# Editing a minibinder against a bacterial alcohol dehydrogenase

Target, a bacterial alcohol dehydrogenase: MIKHHSIMKTRAVRLYGKKDLRLEEFDLPQIREDEILAKVVSDSICMSSYKASSQGTDHKRIPDDVAENPIIIGHEFAGELLEVGPKWAHKFKSGDKFSIQPALYYEKGPVGILSAPGYSYKYIGGDATYVVIPNEVMEQDCLLPLDPPCWW

Starting binder: GEYYVLILSDDDVTVTLKEDGNTLSVTIEDKDDNDELLKAIMAALMLLVKNPNITPEEIRKEIEAKYGISSERAKKIAEGISKFKLVKDN

Predicted complex (target, then binder):
């Protein structure tokens, strides 16, 4: 059985522009060798998420093409890893609990160094059931392990 | 097909829902600052994402308790969003 040939559907709130919020179900891409599939278990909405939703493309972390390539909102979330690409299998495994440090400081991100899950990415944000964690989150040590289950 | 439902309208704010297949679009048009309404709507959508079977009363209670919106606005938001069982559990 090939681990990642199955299509994972997610349900998410995506931002398409200023206050243009859409709740939708869609297919996540197959993870790459350096990515991780995860389930979101908890999230919260903070002032920064409201600001980004209000400002749309005027916000420094929202890509200019968000109307064509919407992002998943919510930068404060935690969950459980489901499928770990081979690059990261030495450090992470299915079942691991995690949180995300959204400030990646990754210069090659969608909006450069300001790129952050919950603002800048098509397939990762807290207001979703399932996400794909891109390589840069792990590269920047922003995929943080959590002790179960004190915060579930 | 798609159709539109106006769930809240007053002098300052219009909130419209649009159903189109598996998408529920929420459009908020405001003329003034109503950050609490936006926050309440985002919270309601988050609750529905996490629990697609959540009841309108559960949504109303959560958003009314946490945000500075009237009970009537909270009820309209909760009932409007909950009527759209557009997003399935798979």
């Amino acid at each position: 059985m090939i681990k990642h040939h199955s299509i994972m559907k997610t349900r998410a709130v995506r931002l398409y522009g200023k206050k243009d919020l859409r709740l939708e179900e869609f297919d996540l891409p197959q993870i790459r060798e350096d990515e991780i599939l995860a389930k979101v278990v908890s999230d919260s909405i903070c002032m920064s998420s409201y600001k980004a939703s209000s400002q749309g493309t005027d916000h420094k972390r929202i890509p200019d093409d968000v109307a064509e390539n919407p992002i998943i909102i919510g930068h404060e979330f935690a969950g459980e890893l489901l499928e770990v690409g081979p690059k990261w299998a030495h450090k992470f495994k299915s079942g691991d609990k995690f949180s995300i440090q959204p400030a990646l400081y990754y210069e090659k991100g969608p909006v450069g160094i300001l790129s952050a899950p919950g603002y800048s990415y098509k397939y990762i944000g807290g207001d979703a059931t399932y996400v794909v964690i891109p390589n840069e989150v792990m590269e920047q040590d922003c995929l943080l392990p959590l002790d179960p289950p004190c915060w579930w | 097909g798609e159709y539109y439902v106006l769930i809240l309208s007053d002098d300052d704010v219009t909130v419209t829902l649009k159903e189109d297949g598996n998408t529920l679009s929420v459009t908020i048009e405001d003329k003034d600052d109503n950050d609490e309404l936006l926050k309440a709507i985002m919270a309601a959508l988050m609750l529905l994402v996490k629990n697609p079977n959540i009841t309108p009363e559960e949504i109303r209670k959560e958003i009314e308790a946490k945000y500075g919106i009237s009970s009537e606005r909270a009820k309209k938001i909760a009932e409007g969003i909950s009527k759209f069982k557009l997003v399935k559990d798979n």

Every structure and every effect on binding described here came from computation, not experiment.

## Step 1: Leu48→Asp

With Leu48→Asp in the binder's first helix, the modelled interface deteriorated. Leucine had rested against target Leu23, whereas aspartate formed a salt bridge with target Arg11. The ion pair apparently did not repay the lost hydrophobic contact, and binder Pro52 also left Arg11. The starting design remained the incumbent.

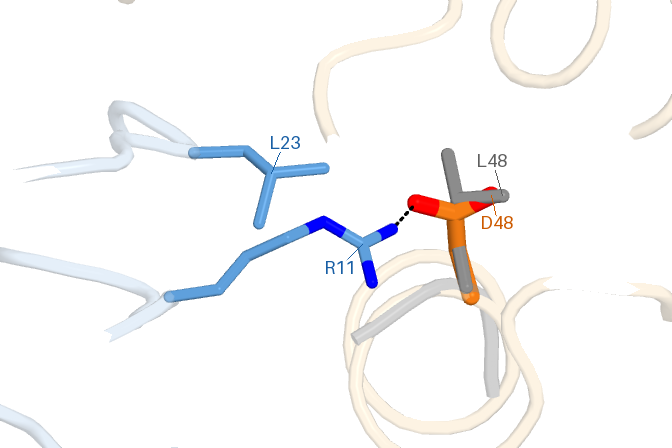
Leu48→Asp beside target Arg11 and Leu23, with the old side chain gray, the new one orange and target residues blue. Dashes in these pictures mark polar contacts in a single prediction; the text goes by what most predictions agree on, which may be fewer bonds.

## Step 2: Tyr67→Phe

Tyr67→Phe, in the second helix, left predicted affinity about level and was not kept. Removing the hydroxyl exchanged a hydrogen bond to target Tyr50 for nonpolar contact with the same residue, suggesting that either interaction served.

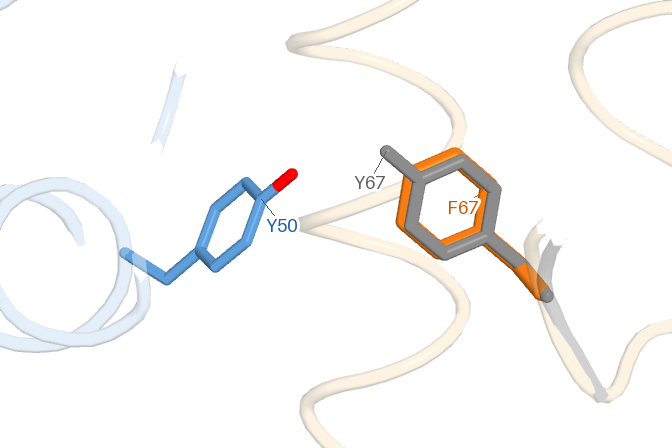
Tyr67→Phe beside target Tyr50.

## Step 3: Ser25→Asp

Ser25→Asp, on the third strand, ranked far worse than the incumbent. Aspartate preserved serine's contact with target Arg22 and added a salt bridge to it. However, binder Met42 lost target Leu21, and binder Tyr67 lost its hydrogen bond to target Tyr50. The local gain may have come at the expense of the wider fit.

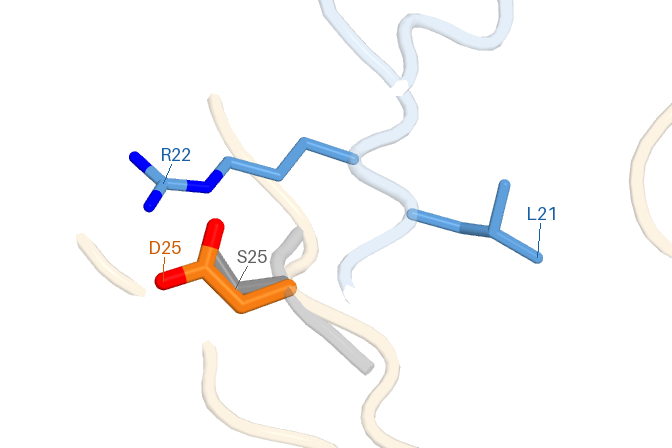
Ser25→Asp beside target Leu21 and Arg22.

## Step 4: Leu24→Phe

Leu24→Phe, on the same strand, was expected to reduce affinity. Leucine's backbone had hydrogen-bonded to that of target Leu23, but phenylalanine only grazed target Arg22 and Leu23. Binder Val49 and Pro52 also lost target Arg11. A side chain can influence where its backbone lies, and the ring probably disturbed the strand pairing.

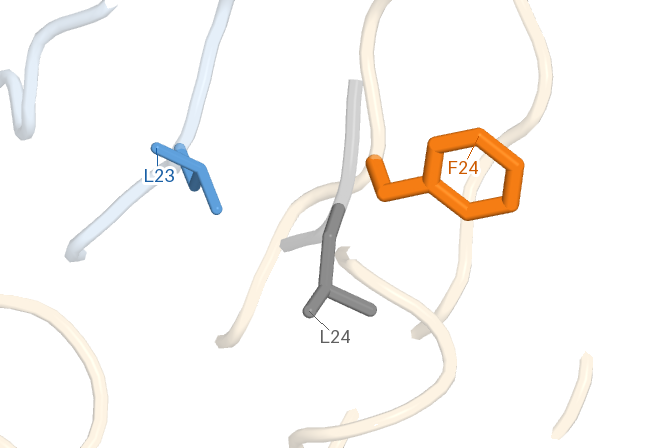
Leu24→Phe beside target Leu23.

## Step 5: Lys85→Arg

Predicted binding was essentially unchanged by Lys85→Arg in the third helix. Neither side chain engaged the target consistently, and both carry a positive charge. The incumbent kept its lysine.

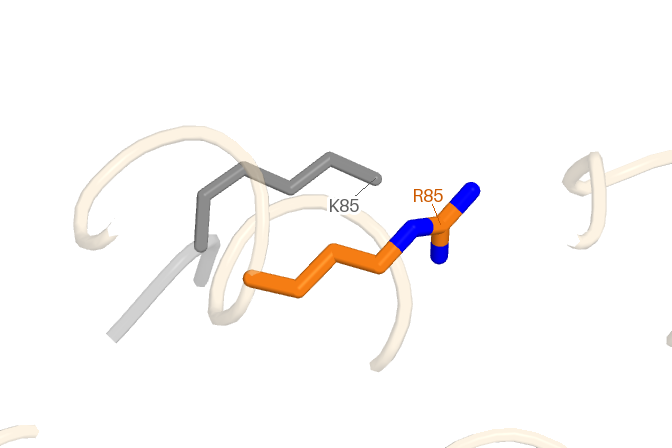
Lys85→Arg, with no target residue near enough to draw.

## Step 6: Lys50→Glu

Lys50→Glu, in the first helix, ranked alongside the incumbent and was set aside. Lysine had donated hydrogen bonds to the backbone of target Gly126 and Ala128, while glutamate merely brushed target Asp43. Tolerance of a charge reversal suggested that those bonds contributed little overall.

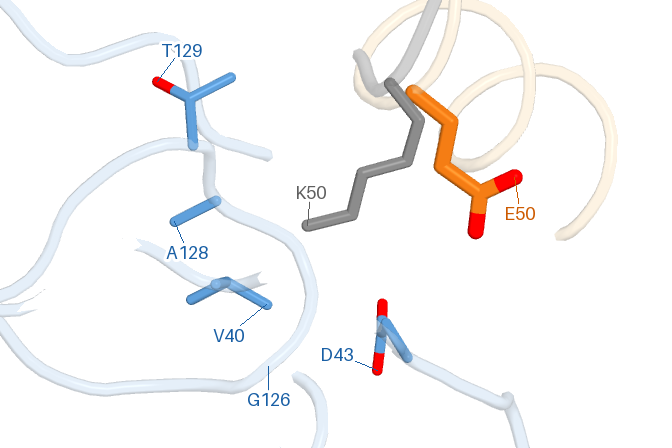
Lys50→Glu near target Val40, Asp43, Gly126, Ala128 and Thr129.

## Step 7: Ser25→Leu

Predicted affinity fell with Ser25→Leu on the third strand. Leucine lay against target Arg22 as serine had, while binder Met42 lost target Ile45. The contacts did not clearly explain the decline, but together with the aspartate result it suggested that a small side chain suited this position.

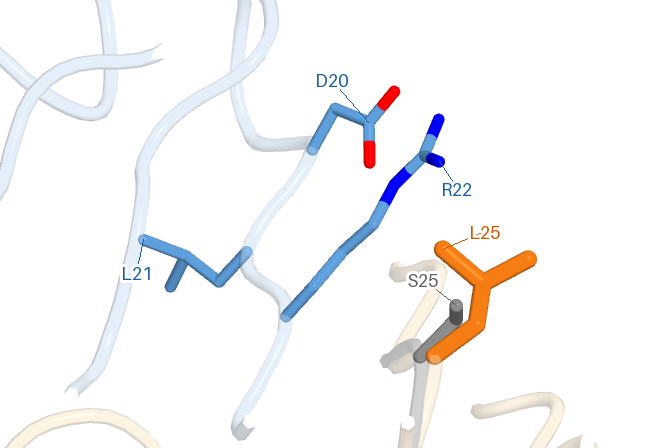
Ser25→Leu beside target Asp20, Leu21 and Arg22.

## Step 8: Leu24→Lys

The neighbouring edit, Leu24→Lys, was predicted to diminish binding sharply. The backbone bond to target Leu23 disappeared, leaving only glancing contact with Leu23 and Glu24, and binder Thr23 lost target Arg22 and Glu24. Like the aromatic ring, the long charged side chain seemed to support strand pairing less well than leucine.

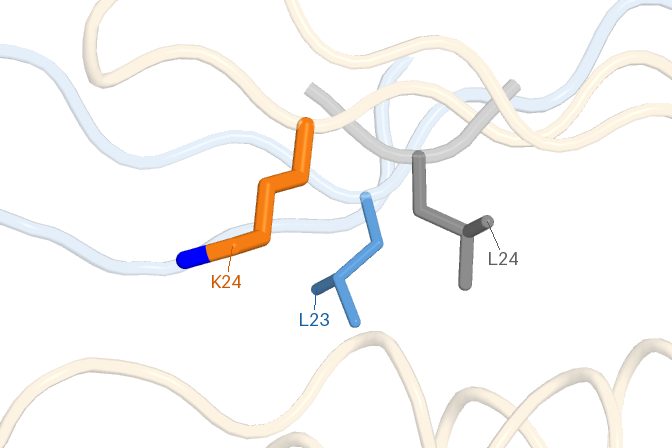
Leu24→Lys beside target Leu23.

## Step 9: Asp30→Thr

Asp30→Thr, further along the third strand, made no appreciable difference to the ranking and was not adopted. Aspartate's salt bridge with target Lys19 gave way to a faint contact, while binder Asn22 reached target Glu25. The bridge appeared dispensable, as ion pairs competing with water often are.

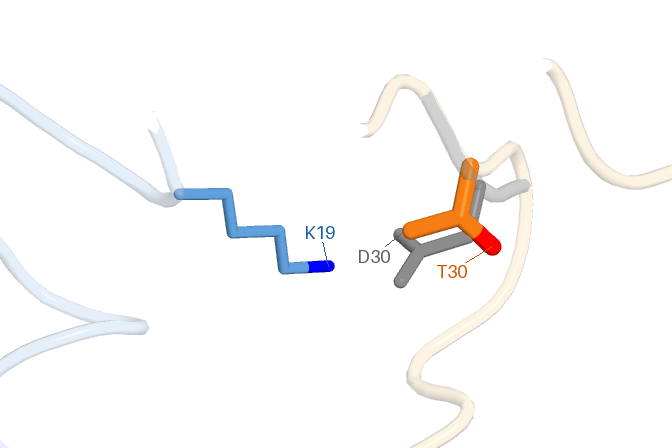
Asp30→Thr beside target Lys19.

## Step 10: Leu38→Phe

With Leu38→Phe in the first helix, the modelled interface improved. Leucine had touched target Lys19, Ser53 and Ser54. Phenylalanine retained Lys19 and Ser53 and reached Leu21 and Tyr50, while binder Met42 gained target Ile73. The broad ring probably covered this partly hydrophobic surface more fully. This design became the incumbent.

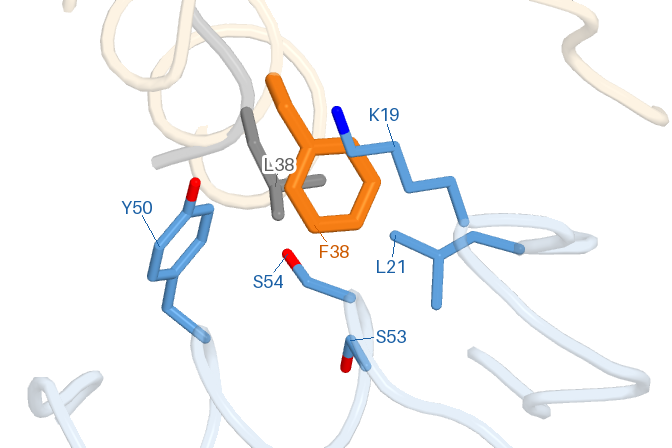
Leu38→Phe among target Lys19, Leu21, Tyr50, Ser53 and Ser54.

## Step 11: Lys50→Arg

Lys50→Arg, in the first helix, left the design roughly even with the new incumbent and was not retained. Arginine kept the hydrogen bonds to the backbone of target Gly126 and Ala128, added one to Val40, touched Val41 and formed a salt bridge with Asp43. As with glutamate, the ranking seemed insensitive to this position, perhaps because polar gains were offset by the cost of shedding water.

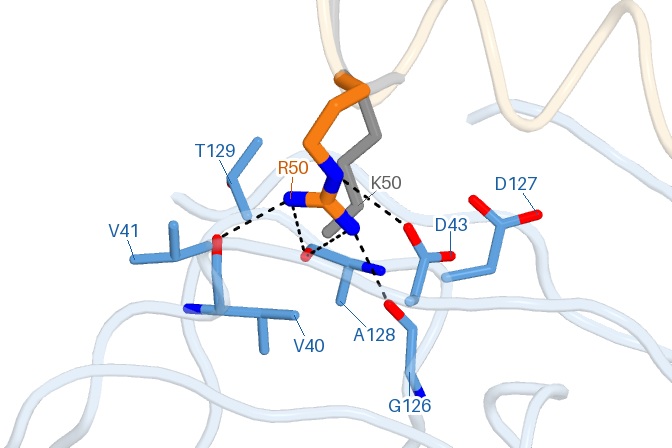
Lys50→Arg among target Val40, Val41, Asp43, Gly126, Asp127, Ala128 and Thr129.

## Step 12: Leu45→Met

Predicted affinity rose with Leu45→Met in the first helix. Methionine kept leucine's contacts with target Val13, Leu21 and Leu23 and extended to Arg22. The binder's third strand also shifted: its Leu24 now paired with the backbone of target Glu25, replacing binder Asn22, and its Ser25 hydrogen-bonded to target Glu24. The flexible, unbranched side chain may have fitted the hydrophobic patch in a way that allowed this new register. The design carrying Phe38 and Met45 became the incumbent.

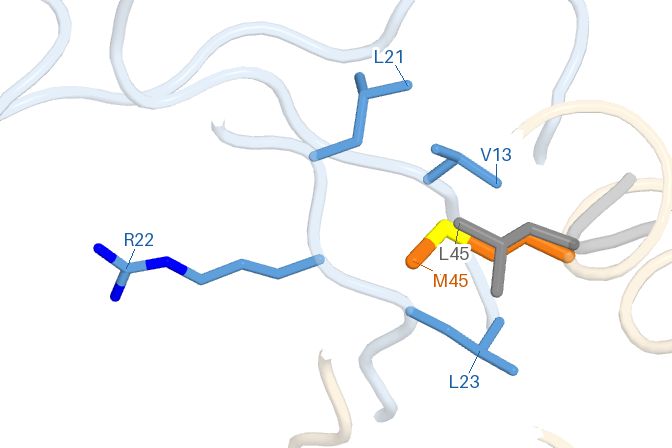
Leu45→Met against target Val13, Leu21, Arg22 and Leu23.

## Step 13: Phe38→Leu

Phe38→Leu, which restored the original helix residue while retaining Met45, ranked far worse. Phenylalanine had contacted target Lys19, Leu21 and Ser53, whereas leucine met Tyr50 and Ser54. The strand slipped back, with binder Asn22 again pairing with target Glu25. The ring therefore seemed to help hold the new arrangement, and Phe38 stayed.

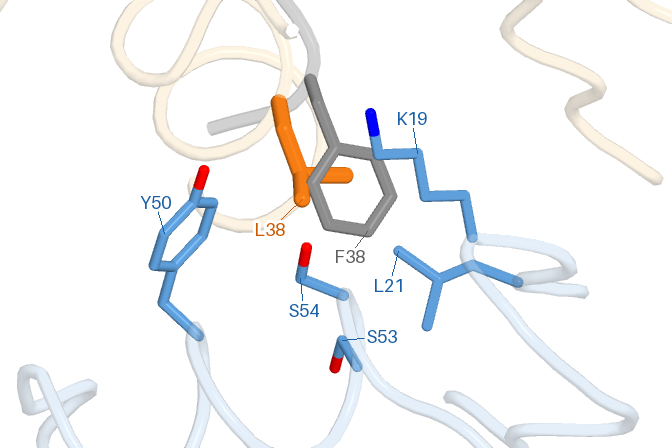
Phe38→Leu among target Lys19, Leu21, Tyr50, Ser53 and Ser54.

## Step 14: Ile41→Val

The modelled interface deteriorated with Ile41→Val in the first helix. Neither residue made lasting contact with the target, so the contacts offered no explanation. The shorter side chain may have loosened the binder's own packing.

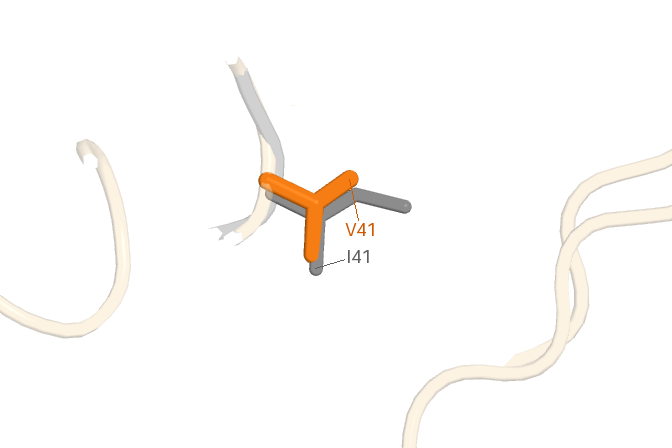
Ile41→Val, with no target residue near enough to draw.

## Step 15: Asn22→Lys

Asn22→Lys, in the loop before the third strand, was expected to reduce affinity greatly. Asparagine had only skimmed target Lys9, Glu25, Phe26 and Asp27. Lysine brought its positive charge close to Lys9 and paired its backbone with Glu25, while binder Leu24 returned to target Leu23. Repulsion and the return to the earlier register may both have contributed.

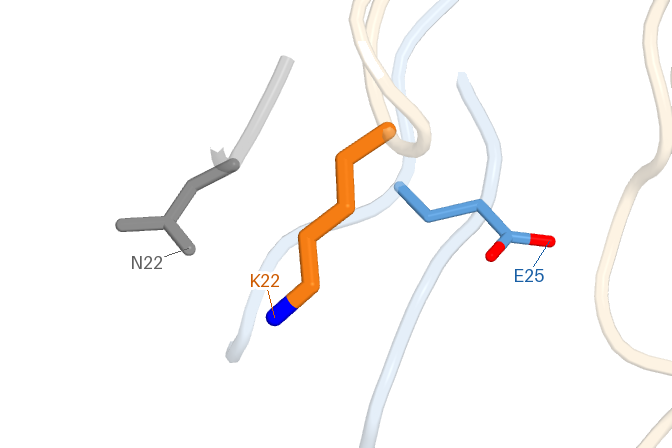
Asn22→Lys near target Glu25, with the old binder laid onto the new pose.

## The resulting design

The best design carried Leu38→Phe and Leu45→Met. It ranked far better than the start, and its interface was predicted with confidence.

Final binder: GEYYVLILSDDDVTVTLKEDGNTLSVTIEDKDDNDELFKAIMAAMMLLVKNPNITPEEIRKEIEAKYGISSERAKKIAEGISKFKLVKDN

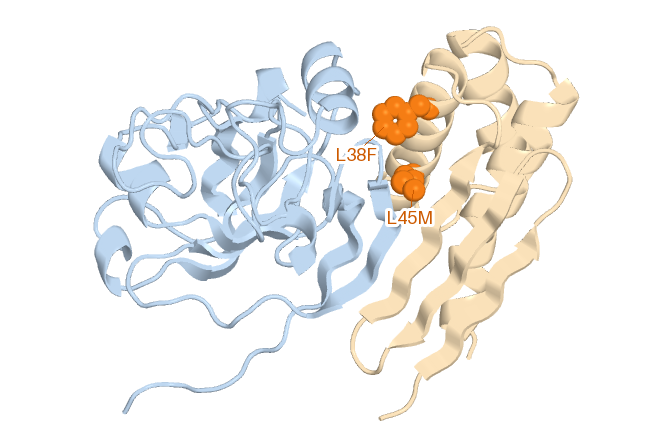
The final complex, with the target pale blue, the binder pale orange and side chains differing from the start as orange spheres.

## What this target wants from a binder

The predictions favored a hydrophobic helix face covering target Val13, Leu21 and Leu23. On the binder, this meant an aromatic ring at position 38, flexible methionine at 45 and leucine at 48, supported by isoleucine at 41. Binder Met42, Met46 and Val49 extended the contact toward target Tyr50, Ile45 and Ala12, respectively, although they were never varied.

The predictions also favored strand pairing, with binder Leu24 and Val26 bonded to the backbones of target Glu25 and Leu23. Leucine at binder position 24 and small serine at 25 outranked their replacements, though these were tested only in the earlier register. Binder positions 30, 50, 67 and 85 tolerated the edits tried.

The features to avoid, on these predictions, were a positive charge near target Lys9, edits that unsettled the paired strand, and salt bridges gained at the cost of hydrophobic contact.